# Mutating a minibinder against a Pseudoalteromonas diguanylate cyclase

The target is a diguanylate cyclase from an unclassified Pseudoalteromonas, possibly just one domain of it.

Target sequence: MANRRCFDETLKSEIRRCARNKQSLSLIICDIDFFKRYNDNYGHQKGDDALKLVAKTLNQLCRREGDLAARYGGEEFAIILPLLKSAECHRFALLLQQKIALLNIVHSDSSVAKTITLSVGFYSAYPTKNTRPETIINNADAALYEAKETGRNKICQFFESN

Starting binder: DLKKELEKLIAEAKKALKTATEEQKKKINELIEVAEKIKNGEYEPKDGNTKGSYADSEEENGTIILTLRPPVKKGIYRYHSILIN

A model of the two together, with the target as the first chain:
């Protein structure tokens, strides 16, 4: 799976590419729900195994040219989805959560399910030459924060408002 | 206007209940509950902001996706979605 440096470099290049071609770009940031509790209950080896299975699943969902799944933090992942508009990105996030549920990784200390789940935030935009990677990241991260704050195992979207 | 969109969404979700598995029923009932609260003026976003597009229906490859996405705060939707085959 790609690291944070690869993510940062790829996001910059895809912003420029999508801006040049007047195409949409979507970013997903997601986080494993109650992962500290998972490690505390099952040990860090089981936690590392779970991270690997989640990472593999996210990589397998990235089938198009320009799609990138990356490890963004200790239990956070990011997915760059060029050309996806918000409705398509929402469907991708639904499929993502379904695939994670199918892994059937037991998490007895989760407050929201019997198995490992993800909270998901996303942002879809039409980049311009002035679009900064930080803005896209911060918007997707704000949506992720609200997914976690409003119950976890949720999908939230940052959208432009008046 | 929003009331009409919510009534349509609730009706489609209730129709889906008739053929739903027990796992699907939980998701469908949650969507209906939230939609009823919005329709009755009982839904409270964190900052009081109610602006946004709440409901949508789309079809892809013979699957219908019913979506309720109320704002949780200004600029952020929270999604409740149902897949109907």
């Amino acid at each position: 799976m790609a690291n944070r440096r690869c993510f940062d470099e790829t996001l910059k290049s895809e912003i420029r590419r999508c801006a040049r071609n007047k195409q949409s770009l979507s970013l997903i940031i997601c986080d494993i729900d109650f992962f500290k509790r998972y490690n505390d209950n099952y040990g860090h080896q089981k936690g590392d195994d779970a991270l690997k299975l989640v990472a593999k699943t996210l990589n397998q969902l990235c089938r198009r040219e320009g799609d990138l799944a990356a490890r963004y933090g200790g239990e956070e992942f990011a997915i760059i989805l060029p050309l996806l508009k918000s409705a398509e990105c929402h469907r991708f996030a639904l499929l993502l959560q379904q695939k994670i549920a199918l892994l059937n990784i037991v998490h007895s200390d989760s407050s929201v399910a019997k198995t490992i789940t993800l909270s998901v935030g996303f942002y879809s935009a039409y980049p311009t030459k002035n679009t900064r990677p930080e803005t896209i990241i911060n918007n997707a991260d704000a949506a992720l924060y609200e997914a976690k704050e409003t119950g976890r195992n949720k999908i939230c979207q940052f959208f432009e408002s008046n | 206007d929003l009331k009409k969109e919510l009534e349509k969404l609730i009706a489609e979700a209730k129709k889906a209940l008739k053929t739903a598995t027990e796992e699907q029923k939980k998701k469908i009932n949650e969507l209906i509950e939230v939609a009823e609260k919005i329709k009755n003026g009982e839904y409270e976003p964190k900052d009081g902001n109610t602006k946004g597009s709440y409901a949508d229906s789309e079809e892809e490859n013979g699957t219908i996706i019913l979506t309720l996405r109320p704002p949780v705060k200004k600029g952020i939707y929270r999604y409740h979605s149902i897949l109907i085959n």

Every structure and binding change described here comes from a computer model, and none has been observed experimentally.

## S81T

The first mutant carries S81T, on the binder's third strand, where the serine hydrogen-bonds to the target's H90 and rests against L94. Set against the starting design, the variant is predicted to bind tighter.

Threonine keeps both interactions and also packs against H90, probably because it adds a methyl group without surrendering the hydroxyl. Elsewhere, binder R69 gains a hydrogen bond to target Q157. S81T is carried forward.

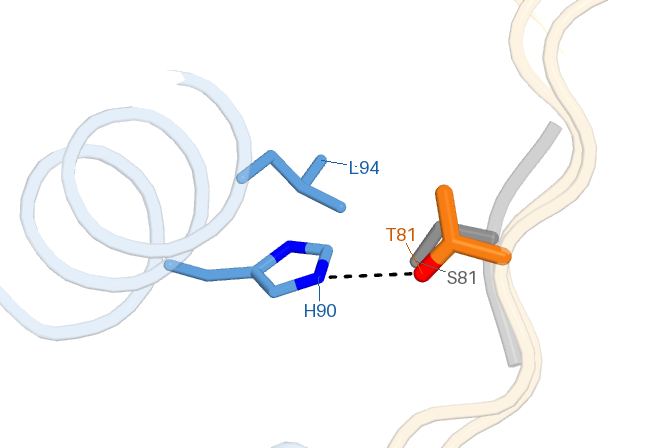
S81T beside target H90 and L94, with the old side chain in gray, the new one in orange and target residues in blue. Throughout, dashed lines are the polar contacts of just the one model drawn; the description keeps to bonds found in a majority of the models.

## E44K and Y77F

Binder E44 sits in a loop with no lasting target contact. Y77, on the third strand, pairs its backbone with target Q157, lies against F159 and hydrogen-bonds to S161. Introduced together, E44K and Y77F give a predicted affinity that is badly compromised.

K44 stays clear of the target, while F77 keeps the backbone pairing and packing but loses the S161 bond. Binder R69 and R78 also lose their hydrogen bonds to target Q157 and T150. The missing hydroxyl and the charge reversal cannot be separated in this mutant, and we keep neither.

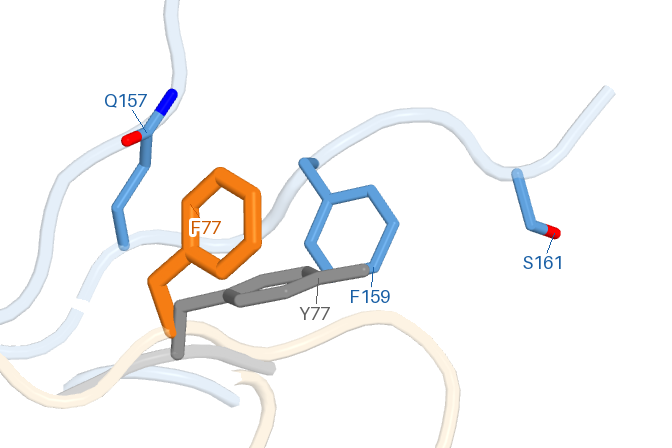
Y77F with target Q157, F159 and S161.

## E60D and Y77L

E60D shortens a first-strand glutamate that forms a salt bridge with target R91, and Y77L replaces the tyrosine lying against target F159. Here the pair sharply lowers predicted binding.

The model cannot place this binder reliably, so there are no new contacts to interpret. A shorter acid may fall short of the arginine, and leucine may suit position 77 poorly, but both are guesses. The S81T design stays.

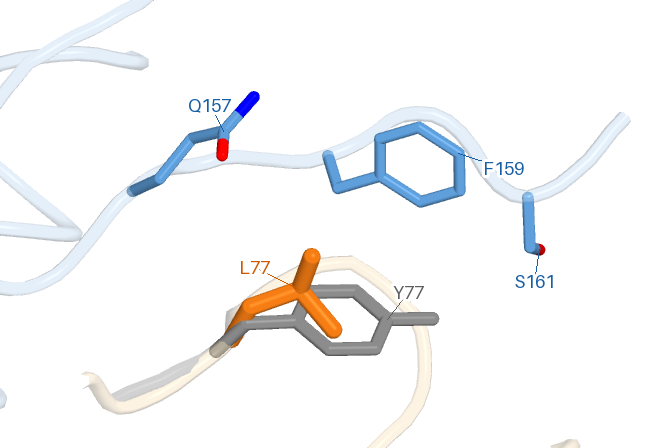
Y77L with target Q157, F159 and S161.

## P70V and Y77F

Y77F returns, again removing the hydroxyl that bonds to target S161, now with P70V at a second-strand position that makes no lasting contact. Compared with the best design so far, this variant is expected to bind tighter.

F77 keeps the Q157 pairing and F159 packing, and V70 stays off the target. Binder E30 and K46 gain salt bridges to target K154 and E146, and binder V72 meets T150. The R69 and R78 hydrogen bonds vanish again, so their loss alone cannot explain the earlier drop. Y77F's fate evidently depends on its partner. Valine favors strands more than proline does, which may help seat the binder. Both mutations are carried forward.

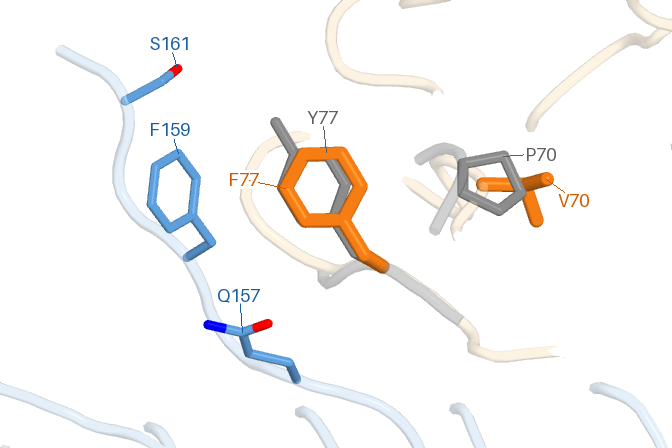
Y77F and P70V with target Q157, F159 and S161.

## Y79S and L83Q

Both mutations fall on the third strand. Binder Y79 lies against target H90, F122, I155 and Q157, pairs its backbone with I155 and hydrogen-bonds to Q157. Binder L83 touches target Q98. With Y79S and L83Q in the binder, modelled affinity is severely compromised.

S79 keeps the backbone pairing and bonds to H90, but loses the rest of the ring's packing, and Q83 only grazes Q98. Binder E60 loses its bridge to target R91, and T81 its bond to H90. Stripping out a well-packed ring is the likelier cause, though L83Q may contribute. Both are dropped.

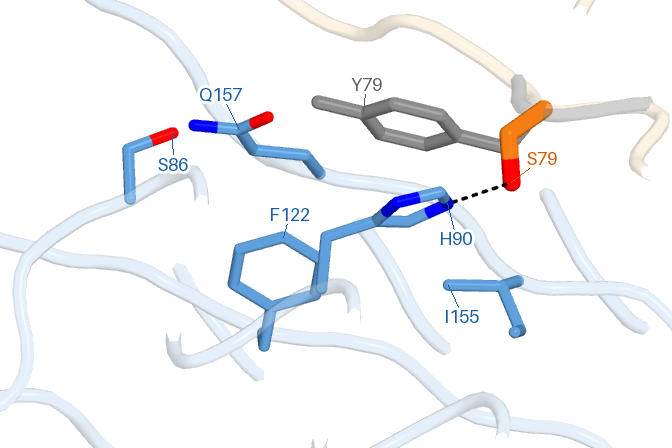
Y79S with target S86, H90, F122, I155 and Q157.

## I65T and F77K

Binder I65, on the second strand, just brushes target R91, while F77 contacts Q157 and F159. Here I65T and F77K keep predicted binding about steady.

T65 has no lasting contact. K77 preserves the backbone pairing and lies against F159, presumably through its aliphatic stem, so a ring seems optional here. Binder R69 also reaches F159, perhaps offsetting the loss of the salt bridges from binder E58 and E60 to target R91. Neither mutation is kept.

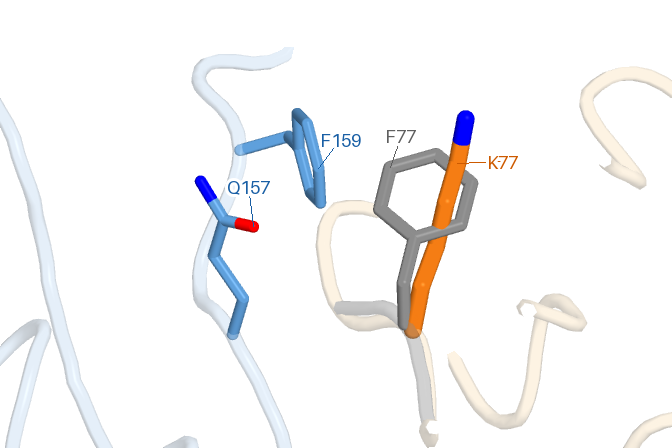
F77K with target Q157 and F159.

## K73T and T81S

Binder K73, on the second strand, packs against target E146 and forms a salt bridge with it. T81S restores the original serine where threonine contacts target H90 and L94. Against the best design so far, the variant is predicted to bind tighter.

T73 still touches E146, without the charge pair, and S81 keeps the H90 hydrogen bond and L94 packing. Binder T67 now meets H90 and N85 bonds to target Q98, while binder V72 loosens its hold. Since threonine at 81 helped earlier, its value may depend on the surroundings, or K73T may outweigh its loss. Both mutations are carried forward.

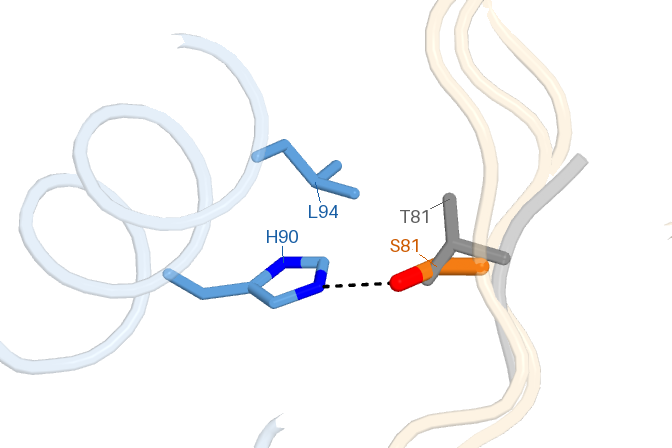
T81S with target H90 and L94.

## E60D

This mutant carries E60D alone, shortening the binder acid that bridges to target R91. Its computed affinity is essentially conserved.

D60 no longer holds R91, so this bridge looks dispensable, perhaps because binder E58 also pairs with the arginine. That points suspicion at Y77L for the earlier collapse, although the background has since changed. We keep E60.

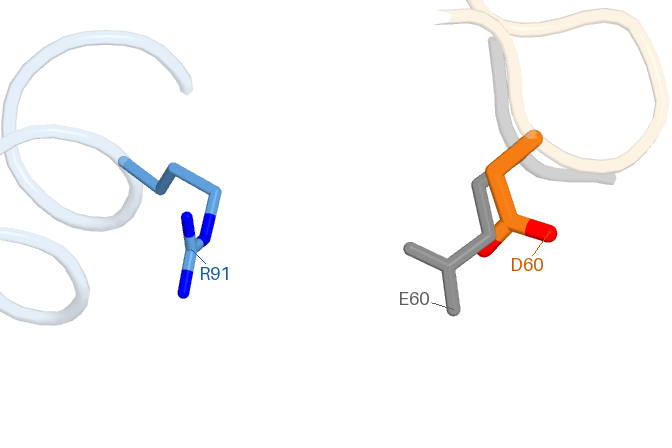
E60D with target R91.

## E23R and V72I

Binder E23, on the second helix, touches target A113 and hydrogen-bonds to the backbone of K114. Binder V72 skims target E146 and T150. Here E23R and V72I leave predicted binding roughly level.

R23 switches to target A101 and N104, hydrogen-bonding to both, and I72 packs against E146. Binder K26 and R78 gain bonds to target V112 and T150. The contacts give no clear reason why this brings no gain, and neither mutation is kept.

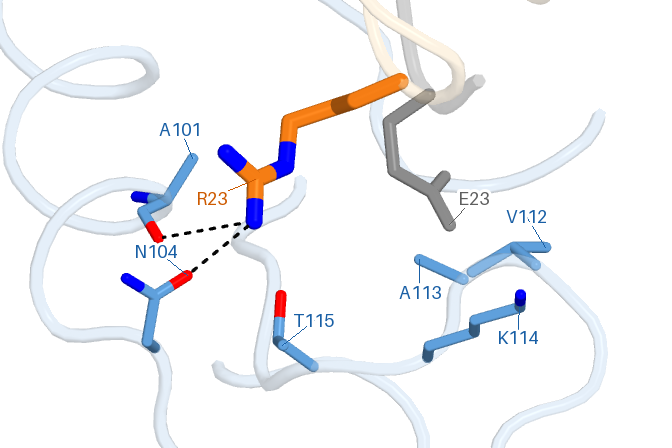
E23R with target A101, N104, V112, A113, K114 and T115.

## K27M and E30Q

On the same binder helix, K27 hydrogen-bonds to target Q97 and E30 forms a salt bridge with K154. Beside the best design so far, the K27M and E30Q variant is expected to bind much more weakly.

Neither new residue holds the target. Methionine cannot donate lysine's hydrogen bond, and glutamine lacks glutamate's charge. The bridge from binder K46 to target E146 also disappears. These polar contacts probably help moor the helix, though we cannot tell which matters more. Both mutations are dropped.

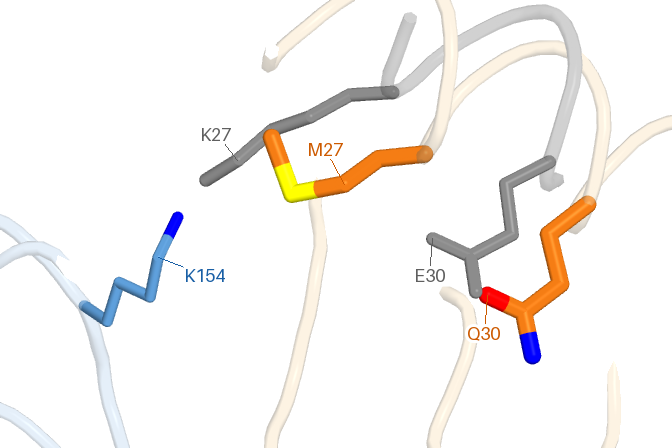
K27M and E30Q near target K154, with the old binder superposed on the new pose.

## E30D and S81A

E30D shortens the acid paired with target K154, and S81A removes the hydroxyl bonded to target H90. Introduced into the binder, they give a predicted affinity that is compromised.

D30 keeps the salt bridge and A81 still touches L94, but the H90 hydrogen bond is gone, as is binder T67's contact with that histidine. The hydroxyl, shared by serine and threonine, is the more plausible loss, although E30D is not cleared. We keep neither.

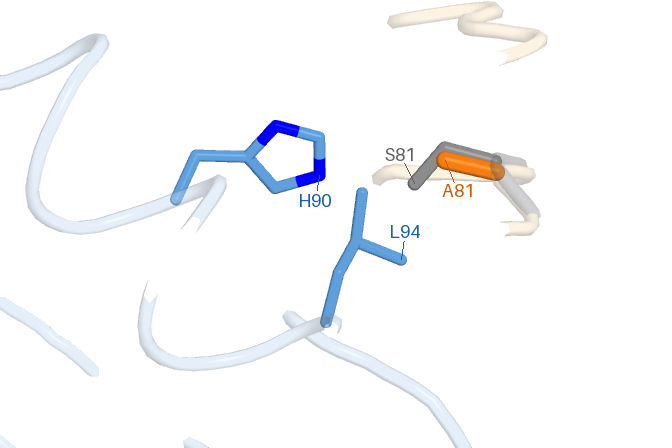
S81A with target H90 and L94.

## E30K and Y79F

E30K reverses the charge facing target K154, and Y79F removes the hydroxyl from the tyrosine that bonds to target Q157. Here the two steeply lower modelled binding.

No dependable binding geometry emerges. Repulsion between the lysines would fit the loss seen when E30 was neutralized, but a need for the tyrosine's hydroxyl would equally fit the Y79S mutant. Both are discarded.

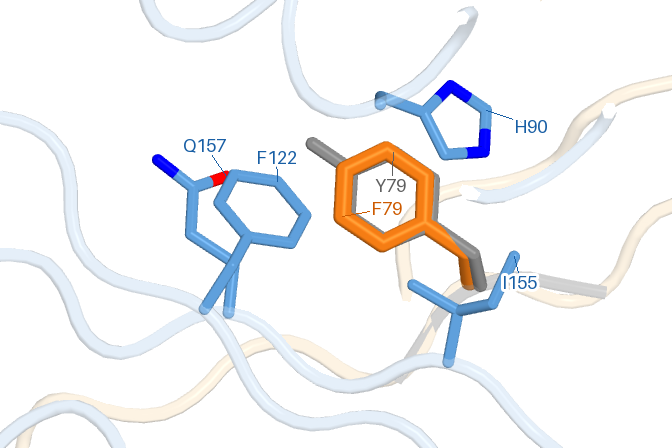
Y79F with target H90, F122, I155 and Q157.

## E58I and I76G

Binder E58, on the first strand, bridges to target R91. I76, on the third, nestles against target A142, A143, E146 and F158. Relative to the best design so far, the E58I and I76G variant is predicted to bind more weakly.

I58 only brushes R91, G76 leaves the patch uncovered, and binder K46 and T73 let go of E146. Since the R91 bridges were lost earlier at little apparent cost, I suspect the glycine, which both removes hydrophobic packing and tends to loosen strands. Neither is kept.

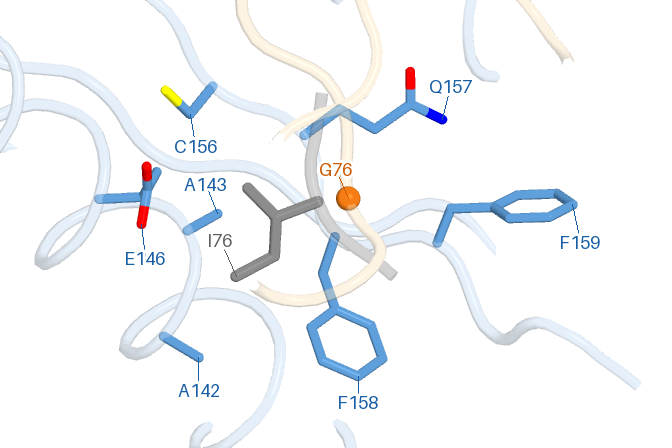
I76G with target A142, A143, E146, C156, Q157, F158 and F159.

## K26Q

Binder K26, on the second helix, has no lasting target contact. With K26Q introduced, the expected affinity is about conserved.

Q26 just reaches target V112, as suits a peripheral position with little at stake. We keep the lysine.

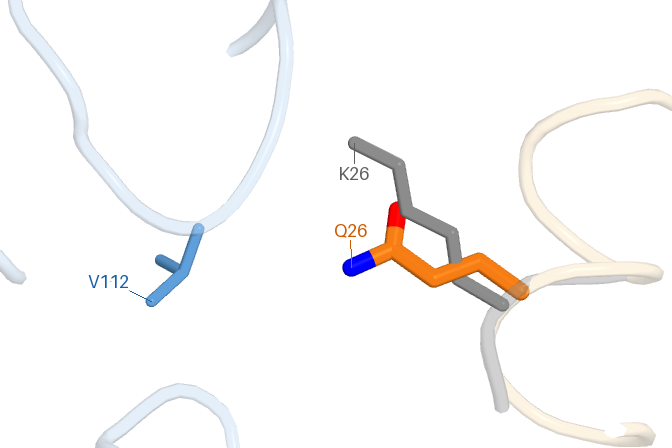
K26Q with target V112.

## H80Y and L83Q

On the binder's third strand, H80 grazes target K154 and L83 rests against L94. Here H80Y and L83Q lower predicted binding.

Y80 makes equally light contact. Q83 touches L94 and hydrogen-bonds to target Q98, while binder N85 loses its own bond to Q98. The contacts do not readily explain the decline. Both mutants containing L83Q fare worse, hinting that leucine is preferred, but neither isolates it. Both mutations are dropped.

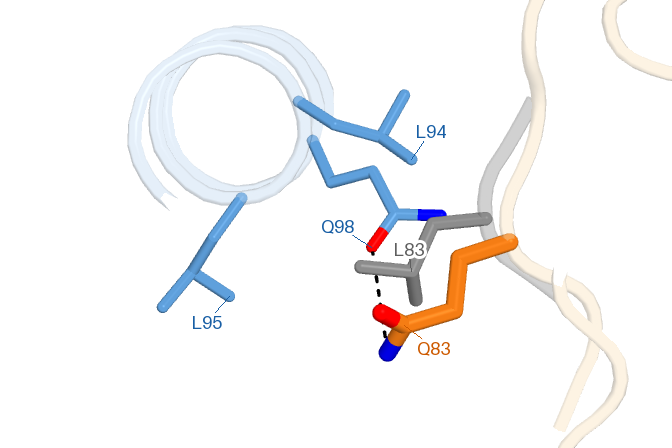
L83Q with target L94, L95 and Q98.

## L31I

Binder L31, on the second helix, makes no lasting contact with the target. Compared with the best design so far, the L31I variant is predicted to bind about the same.

I31 also stays off the interface, and the conservative swap probably disturbs little. We keep the leucine.

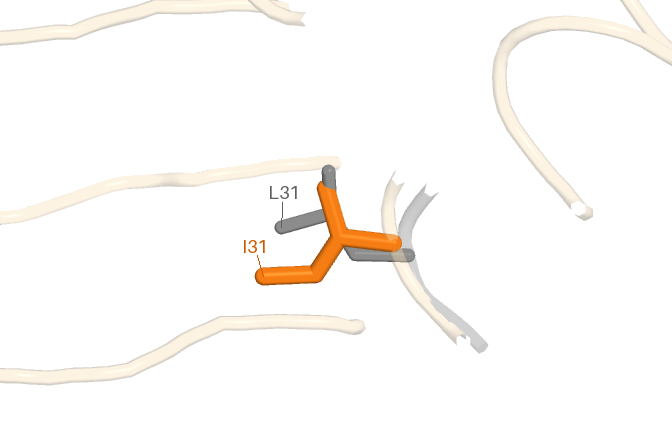
L31I, with no target residue near enough to draw.

## What this target wants from a binder

The best design overall carries P70V, K73T and Y77F, with position 81 back to serine. It is predicted to bind far better than the start, with a confidently modelled interface.

Final binder: DLKKELEKLIAEAKKALKTATEEQKKKINELIEVAEKIKNGEYEPKDGNTKGSYADSEEENGTIILTLRVPVTKGIFRYHSILIN

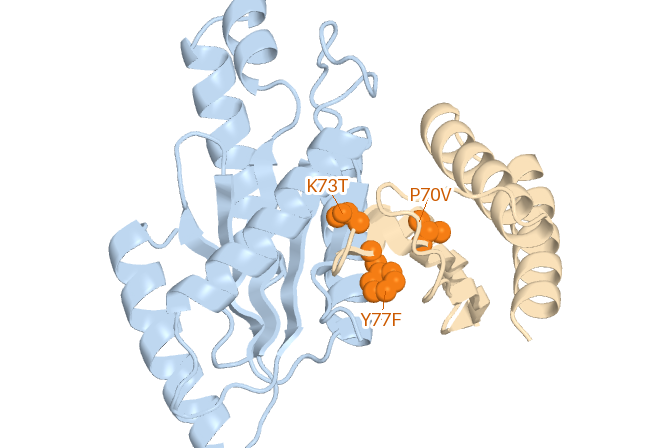
The final complex, with the target in pale blue, the binder in pale orange and side chains that differ from the start as orange spheres.

The predictions favor a binder that extends the target's sheet, with G75, F77 and Y79 pairing through their backbones with target F159, Q157 and I155. Along that strand they favor a hydrophobic side chain at 76 over target A142, A143 and F158, tyrosine at 79 against H90 and F122, a small hydroxyl-bearing residue at 81 for H90, and probably leucine at 83 beside L94. Position 77 accepts tyrosine, phenylalanine or lysine against F159, depending on the accompanying mutations.

On the binder's helix, the model favors an acid at 30 facing target K154 and a hydrogen-bond donor at 27 for Q97. The bridges to target R91 look more negotiable, and binder positions 23, 26 and 31 tolerate the changes tried.

The changes to avoid are those that accompany predicted losses: glycine at 76, leucine at 77, replacing Y79, removing the hydroxyl at 81, glutamine at 83, methionine at 27, lysine at 44, and neutralizing or reversing E30. These all come from paired mutations, so each individual preference remains an inference.